# Editing a minibinder against a Bacteroidales DUF2141 protein

The binder covered a surface made mostly of loops, with a few hydrophobic strand residues among them, on a DUF2141 domain-containing protein from Bacteroidales. All structures, and all gains and losses in binding, were computed rather than measured.

Target: MRKRLLTLTVVFLSTLPYLYSASIHVTITNVKEPKGEVIIYLFKGSEGFMDPDSAHGIVKIEASDYEKGHTFCDLETGEYVVILHHDKDRNGKMKSILGVPREGFGFSRNYRPKTRAPKFNEVKFAVEGDTTIEIKMIYF

Starting binder, 68 residues: QHYSPFYYLFMGEEYAKAKTKKEKLDFLEKRLKFVKKILKKTDDPDNIEFLEAQIKMLEKEIEKLKKQ

This is the structural model for those sequences.
Amino acid sequence: MRKRLLTLTVVFLSTLPYLYSASIHVTITNVKEPKGEVIIYLFKGSEGFMDPDSAHGIVKIEASDYEKGHTFCDLETGEYVVILHHDKDRNGKMKSILGVPREGFGFSRNYRPKTRAPKFNEVKFAVEGDTTIEIKMIYF
Amino acid sequence: QHYSPFYYLFMGEEYAKAKTKKEKLDFLEKRLKFVKKILKKTDDPDNIEFLEAQIKMLEKEIEKLKKQ
């Protein structure tokens, strides 16, 4: 019994780091007037997608440091979305005029919306190991 | 209810609250005028493409509401 229990424990322990060893490095380009913050939202899977309260991670970096990007570590394999918001006035809200965004934003896969917010399948990407993505900030 | 700012990316909270046909048309017509103003000021080809798509969608929605 103890030998079988030890074998199961070793198998469990040897697979646990593999399940949580993925990473995403986000490279950010085209930040204009880099004042305030860039907010980086990470979503895992489609449930709660684009709801900040359901984000897997939220990171704020100084906009002046945008070239450093950010690395999310200790991730499971799966489908993820990254969304950027250039929050120039640090209030956490997208400044808009008549529903037209007046601050920078960006989506994984460099999805460029035309008439509506993206669907999950339009912006998702697979993460199996260490993944690097580039997102170009969009300004209207 | 906490919606991300990205849910309202192109219509905004004000349009979501509009209850009458008149309120909806007023918002859409104001937005159309504003998007046309931005289009005249930009020379970025990618922004021009997006703004023209916005104008086409807004004109279509306005026409649809007027027929109701």
């Amino acid at each position: 019994m103890r030998k079988r229990l030890l074998t199961l424990t070793v198998v469990f322990l040897s697979t646990l780091p593999y399940l949580y060893s993925a990473s995403i490095h986000v490279t950010i380009t085209n930040v204009k007037e880099p004042k305030g913050e860039v907010i980086i939202y990470l979503f895992k899977g489609s449930e709660g997608f684009m709801d900040p309260d359901s984000a897997h991670g939220i990171v704020k970096i100084e906009a002046s440091d945008y070239e450093k990007g950010h690395t999310f570590c200790d991730l499971e394999t799966g489908e993820y979305v990254v969304i950027l918001h250039h929050d120039k006035d640090r209030n956490g809200k997208m400044k808009s005029i008549l529903g037209v965004p007046r601050e920078g934003f960006g989506f994984s896969r460099n999805y460029r919306p035309k008439t509506r917010a993206p669907k999950f399948n339009e912006v998702k990407f697979a993460v199996e190991g260490d993944t690097t993505i580039e997102i170009k900030m969009i300004y209207f | 209810q906490h919606y991300s700012p990205f849910y309202y990316l192109f219509m905004g909270e004000e349009y979501a609250k509009a209850k009458t046909k008149k309120e909806k048309l007023d918002f859409l017509e104001k937005r159309l005028k504003f998007v046309k103003k931005i289009l005249k000021k930009t020379d970025d080809p990618d922004n021009i493409e997006f703004l023209e798509a916005q104008i086409k969608m807004l004109e279509k929605e306005i026409e649809k509401l007027k027929k109701q």

The binder's N-terminal loop lay against target M50, I83, M94, F105 and F107. Helix 2 met the target loop around L98 and V100, and helix 3 ran along target R112 to T115 and F140. Each mutant was made from, and compared with, the best design so far, called the baseline.

## 1. F6→W + R31→M + N47→D

Binder F6 packed against target Y41, M50, I83 and M94. R31 hydrogen-bonded to the target's L98 backbone, and N47 to its R112 and Y139 backbone. The mutant was a predicted loser for binding and was dropped. It had no reliable pose, so the cause was uncertain, although enlarging a packed ring and altering two hydrogen-bond donors were plausible costs.

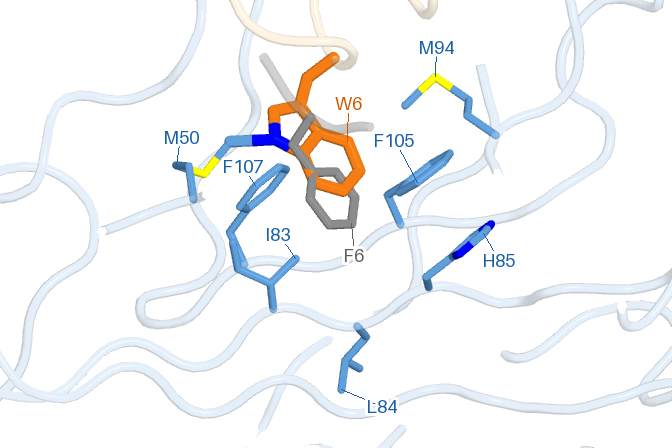
F6→W among target M50, I83, M94 and F107, with the old side chain gray, the new one orange and target residues blue. In every panel, a dashed line is a polar contact in that particular model; only those that persist from model to model count as bonds in the text.

## 2. Y7→P + R31→F + D46→P

Binder Y7 had no stable contact, R31 bonded to the target's L98 backbone, and D46 rested on target R112. This mutant was computed to bind worse and was set aside. It could not be placed with confidence. Phenylalanine cannot supply arginine's side-chain hydrogen bonds, and the prolines may have constrained the backbone unfavorably.

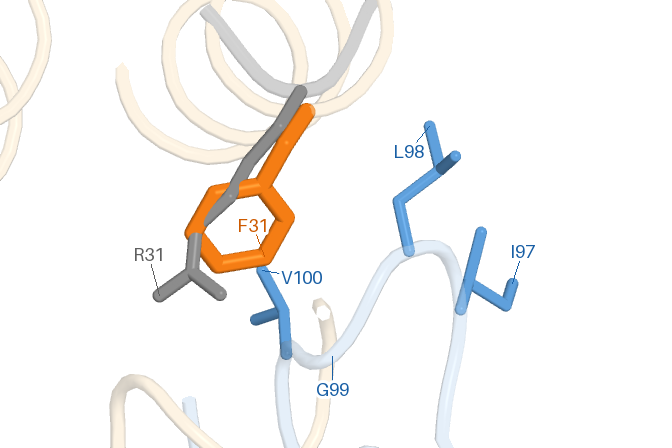
R31→F, laid onto the baseline pose, beside target I97, L98, G99 and V100.

## 3. H2→R + S4→L + F27→S + E49→W

Binder H2 touched target D53, S4 bonded to the target's M50 backbone, F27 lay on target L98, and E49 formed a salt bridge with target K114. The model suggested lower affinity, and the baseline stood. No dependable pose emerged, but the edits may have removed a hydrogen bond, a hydrophobic contact and a charge pair at once.

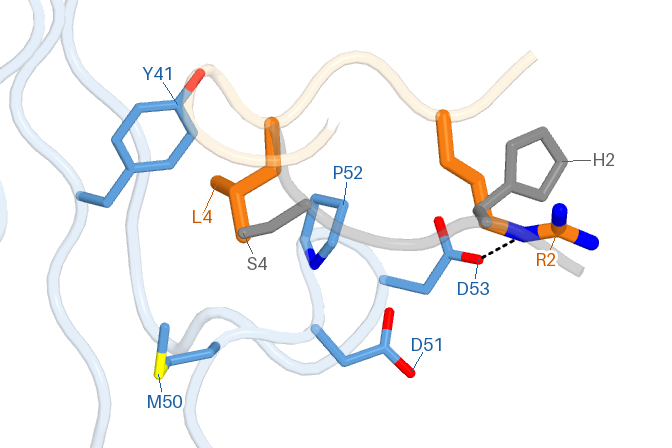
S4→L and H2→R near target M50, P52 and D53.

## 4. P5→Q + F27→Y + F34→Y + L51→F

Binder P5 grazed target P52 and M94, F27 and F34 both lay against target L98, and L51 had no lasting contact. With these edits introduced, predicted binding was greatly improved, and the mutant became the baseline.

Q5 hydrogen-bonded to the target backbone at G92 and M94, and Y27 did so at L98. Y34 remained on target I97, L98 and V100, while F51 reached target V100 and F140. The larger ring at 51 probably filled a hydrophobic gap, though no single edit could be credited.

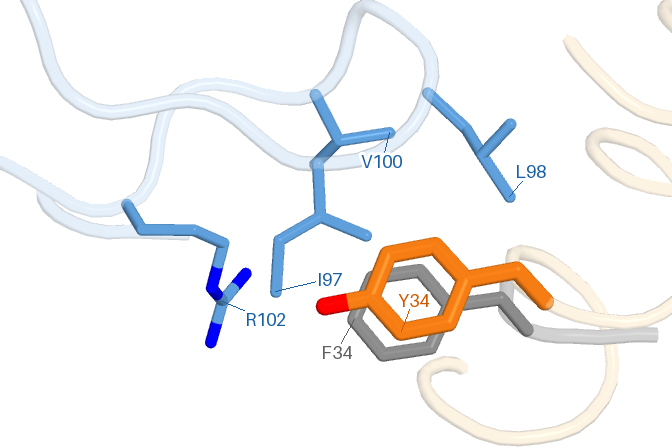
F34→Y beside target I97, L98, V100 and R102.

## 5. E49→R + F51→T

Binder E49 now only brushed target K114, while F51 spanned target V100 and F140. Predicted binding suffered heavily, and neither edit was kept. Neither new residue held a contact. Threonine was probably too small and polar to replace the ring, and arginine may have been repelled by target K114.

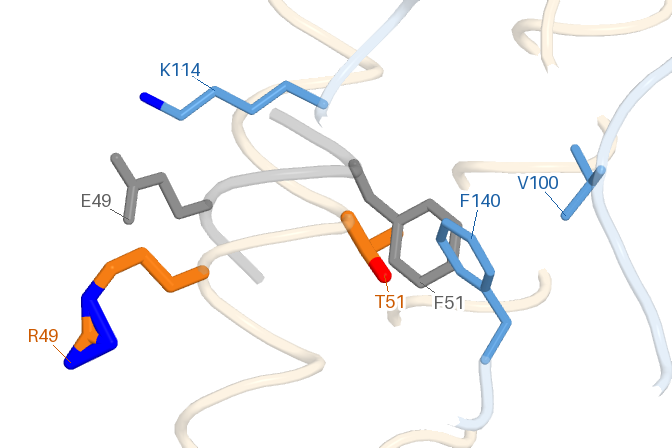
F51→T and E49→R near target V100, K114 and F140.

## 6. F10→E + K30→M + R31→I

Binder F10 lay against target P113, R116 and A117, while K30 touched target L98 and R31 bonded to its backbone. In the prediction this mutant lost by a wide margin and was discarded. The pose shifted, E10 found no stable partner, and M30 and I31 made only packing contacts with target L98. Losing the hydrogen bond and placing a charge near nonpolar surface may both have contributed.

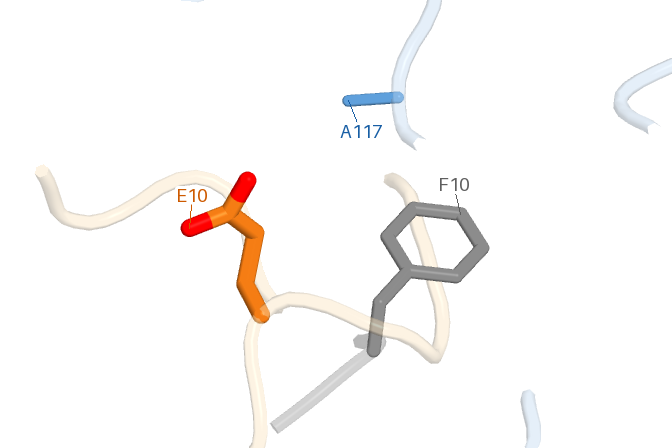
F10→E near target A117, with the old binder laid onto the new pose.

## 7. L9→A + F50→Y

Binder L9 touched target P101, and F50 sat against target P113, K114 and F140. The mutant's interface was predicted to bind better, and both edits were carried forward. A9 met target M94 and formed a backbone hydrogen bond to target S96, while Y50 kept the old ring's partners. Binder F10 also reached target F107, suggesting that a smaller residue at 9 let the loop settle differently.

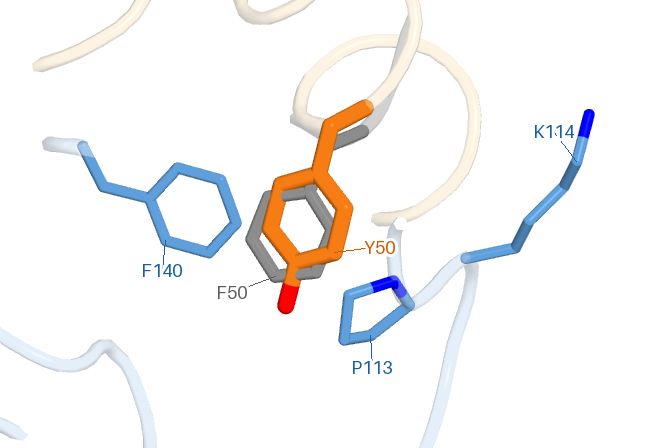
F50→Y against target P113, K114 and F140.

## 8. Y7→N + M11→P

Binder Y7 rested on target M50 and A117, and M11 skimmed target G99. The model put affinity higher than before, making this mutant the baseline. N7 hydrogen-bonded to the target's A117 backbone, whereas P11 had no regular partner. Binder Y8 gained contact with target M94, although Q5 lost its bonds to the target backbone. The new bond and a loop stiffened by proline may have outweighed that loss.

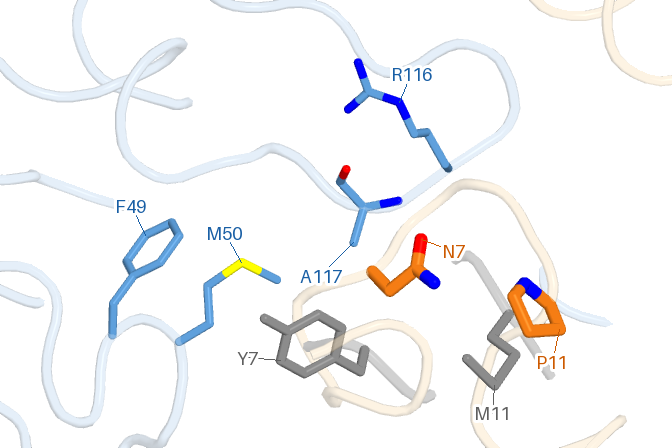
Y7→N and M11→P, shown with target M50, R116 and A117.

## 9. F6→Y + E14→M

Binder F6 sat among target Y41, M50, P52 and I83, and E14 bonded to the target backbone at L98 and G99. Introducing the pair sharply weakened computed binding, so the baseline was retained. Y6 hydrogen-bonded to target Y41 but left P52 and I83, and M14 held no contact. The hydroxyl may have suited the hydrophobic pocket poorly, but the loss of E14's bonds was an equally plausible cause.

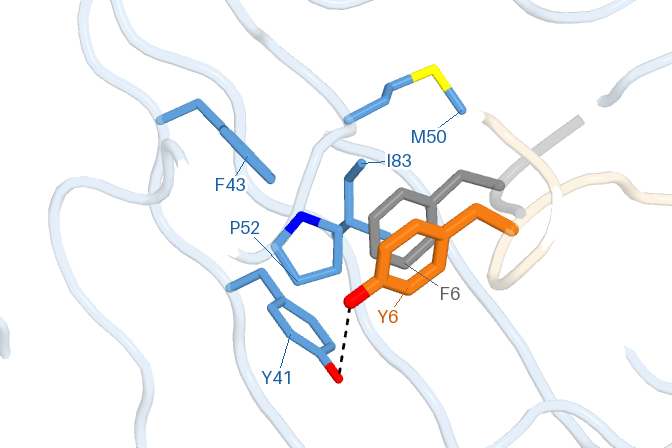
F6→Y among target Y41, M50, P52 and I83.

## 10. Y34→M + F51→L

Binder Y34 covered target I97, L98 and V100 and hydrogen-bonded to target R102, while F51 touched target V100 and F140. Modelled binding suffered badly, and the mutant was dropped. M34 kept the packing without the bond, and L51 again fell short of the target. Together with mutant 5, this pointed to a need for a large side chain at 51, without isolating it.

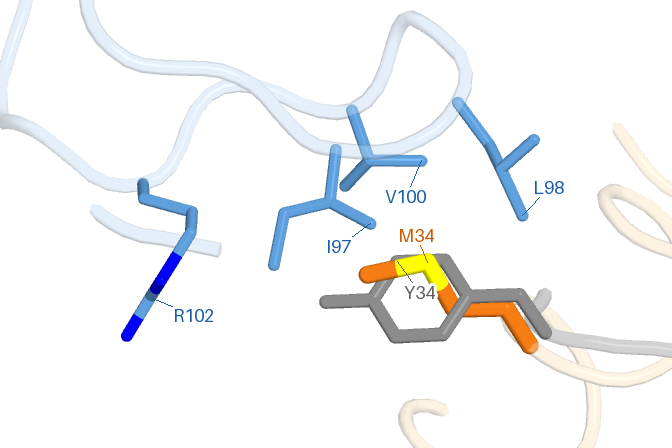
Y34→M beside target I97, L98, V100 and R102.

## 11. A9→G + N47→G

Binder A9 now lay on target T115 and R116. N47 bonded to the target's R112 and Y139 backbone and touched its F140. The pair was a loser for predicted binding and was not kept. Both glycines made only glancing contact, and new salt bridges from binder D46 to target R112 and K136 apparently did not compensate. Added flexibility may also have been costly.

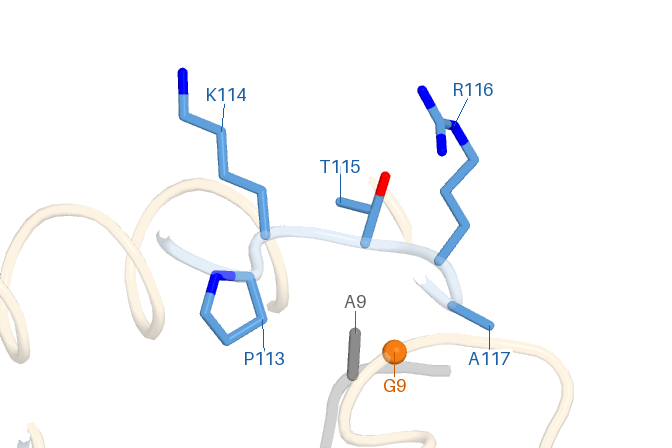
A9→G beside target T115, R116 and A117.

## 12. K30→R + N47→H

Binder K30 leaned on target L98, and N47 linked target R112 and the Y139 backbone through hydrogen bonds. This interface was expected to bind worse, leaving the baseline in place. R30 stayed on target L98, while H47 touched target I138 and F140 but made neither bond. As in mutants 1 and 11, the result was consistent with a preference for asparagine's compact amide, which both donates and accepts hydrogen bonds.

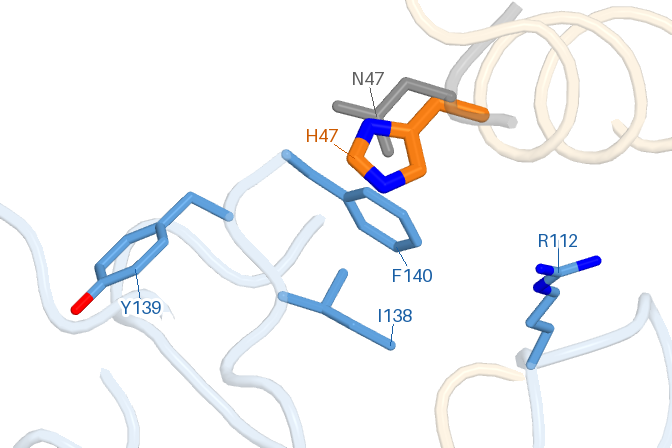
N47→H among target R112, I138, Y139 and F140.

## 13. Y8→E + I38→F

Binder Y8 packed against target M94, P101, F105 and F107, while I38 lightly touched target V100 and R102. The model indicated much lower affinity, and the edits were discarded. E8 merely grazed target S96 and G99, and F38 rested on target R102. The likeliest cause was the exchange of an aromatic ring for a carboxylate, which is costly to bury in a hydrophobic patch.

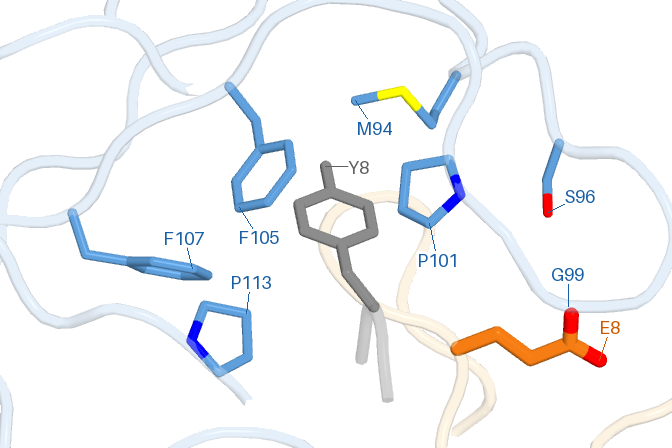
Y8→E near target M94, P101, F105 and F107.

## 14. Q5→E + F10→L + Y34→P + F51→L

Binder Q5 touched target P52, and F10 shared a backbone-to-backbone hydrogen bond with target T115. Y34 covered target I97, L98 and V100, and F51 met target V100 and F140. With all four edits, predicted binding was greatly weakened, and the baseline stood. No trustworthy pose was obtained. Proline may have disrupted helix 2, compounding the loss of the rings at 34 and 51.

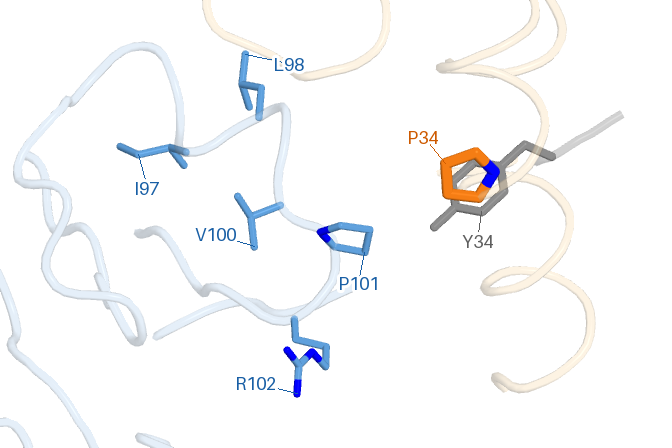
Y34→P beside target I97, L98, V100 and R102.

## 15. F10→G + A18→L + V35→L

Binder F10 held target T115 through its backbone alone, A18 had no persistent contact, and V35 scarcely reached target V100. Computed binding improved, and the mutant became the baseline.

The new residues' contacts did not explain the gain: G10 brushed target G99, L35 brushed target V100, and L18 had no partner. Elsewhere, binder F6 gained target F107 and binder A53 gained target K114. Glycine may have relaxed the loop, or the leucines may have improved the binder's own packing.

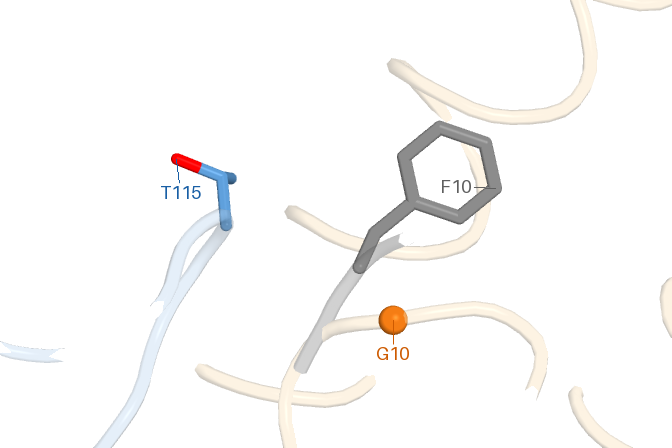
F10→G near target T115.

## 16. Q5→P + P11→L

Binder Q5 lay on target P52, and P11 skimmed target L98 and G99. The mutant was a predicted loser and was set aside. P5 still touched target P52, L11 had no stable contact, and binder F6 and F51 lost target F107 and V100, respectively. Moving the proline probably reshaped the loop, since contacts at the edited positions changed little.

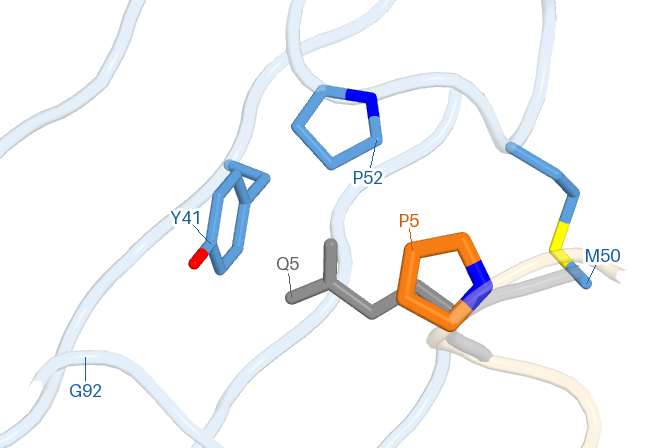
Q5→P near target Y41, M50, P52 and G92.

## 17. Y8→N + Y50→F

Binder Y8 covered target M94, P101, F105 and F107, and Y50 lay against target P113, K114 and F140. The modelled interface bound worse, so neither edit was retained. N8 touched target P101, F105 and P113 but no longer M94 or F107, while F50 kept the same partners. The smaller, polar asparagine probably covered the patch less well.

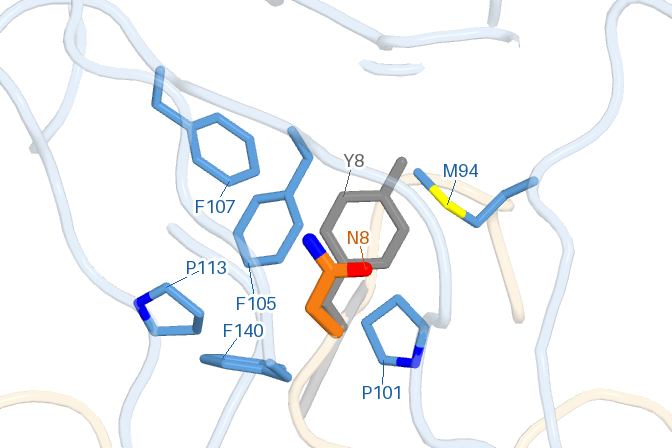
Y8→N among target M94, P101, F105, F107 and P113.

## 18. F6→L + Y27→F

Binder F6 contacted target Y41, M50, P52, I83 and F107, and Y27 rested on target L98. The model suggested far lower affinity, and the baseline was kept. L6 stayed in the pocket, trading target F107 for F43, and F27 remained on target L98. These modest changes did not fully explain so large a drop. Leucine may have fitted the aromatic-lined pocket less well than a flat ring, though the lost hydroxyl at 27 could also have mattered.

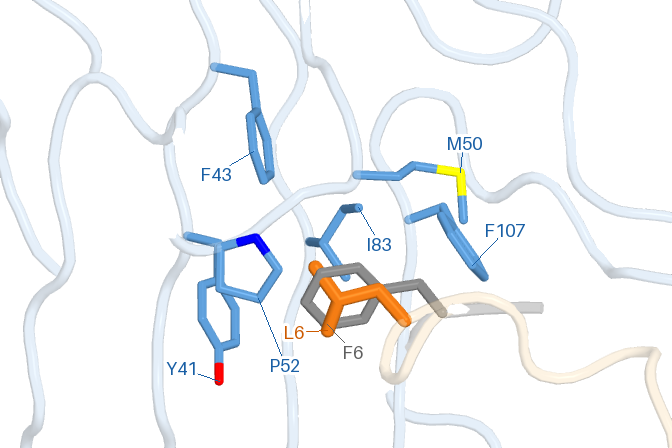
F6→L among target Y41, F43, M50, I83 and F107.

## The final design

Mutant 15 was the best design overall, combining its edits with those of mutants 4, 7 and 8. It was predicted to bind far better than the start, and its interface was modelled with confidence.

Final binder: QHYSQFNYAGPGEEYAKLKTKKEKLDYLEKRLKYLKKILKKTDDPDNIEYFEAQIKMLEKEIEKLKKQ

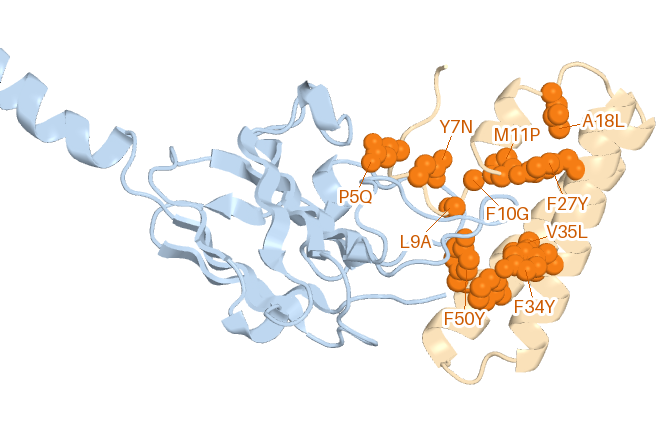
The final complex, with the target pale blue, the binder pale orange and side chains that differ from the start as orange spheres.

## What the target wants from a binder

Because edits always came in groups, preferences at single positions remained inferences. The predictions favored aromatic side chains on the target's hydrophobic patches: binder F6 in the pocket around target Y41, M50 and I83, Y8 on target M94, P101, F105 and F107, and F51 between target V100 and F140. Binder Y27 and Y34 covered the target's L98 loop, and Y50 lay against target P113, K114 and F140.

Around these rings, the predictions favored polar side chains that could reach the target backbone, with binder N7 bonding to A117, R31 to L98, and N47 to Y139 as well as to the R112 side chain. Binder E49 complemented target K114, and the binder loop did best with alanine, glycine and proline at 9, 10 and 11.

Changes to avoid, on these predictions, were tryptophan, tyrosine or leucine at binder position 6, charged or small polar residues at 8, smaller side chains at 51, nonpolar replacements at 14, 31 or 34, and loss of the amide at 47.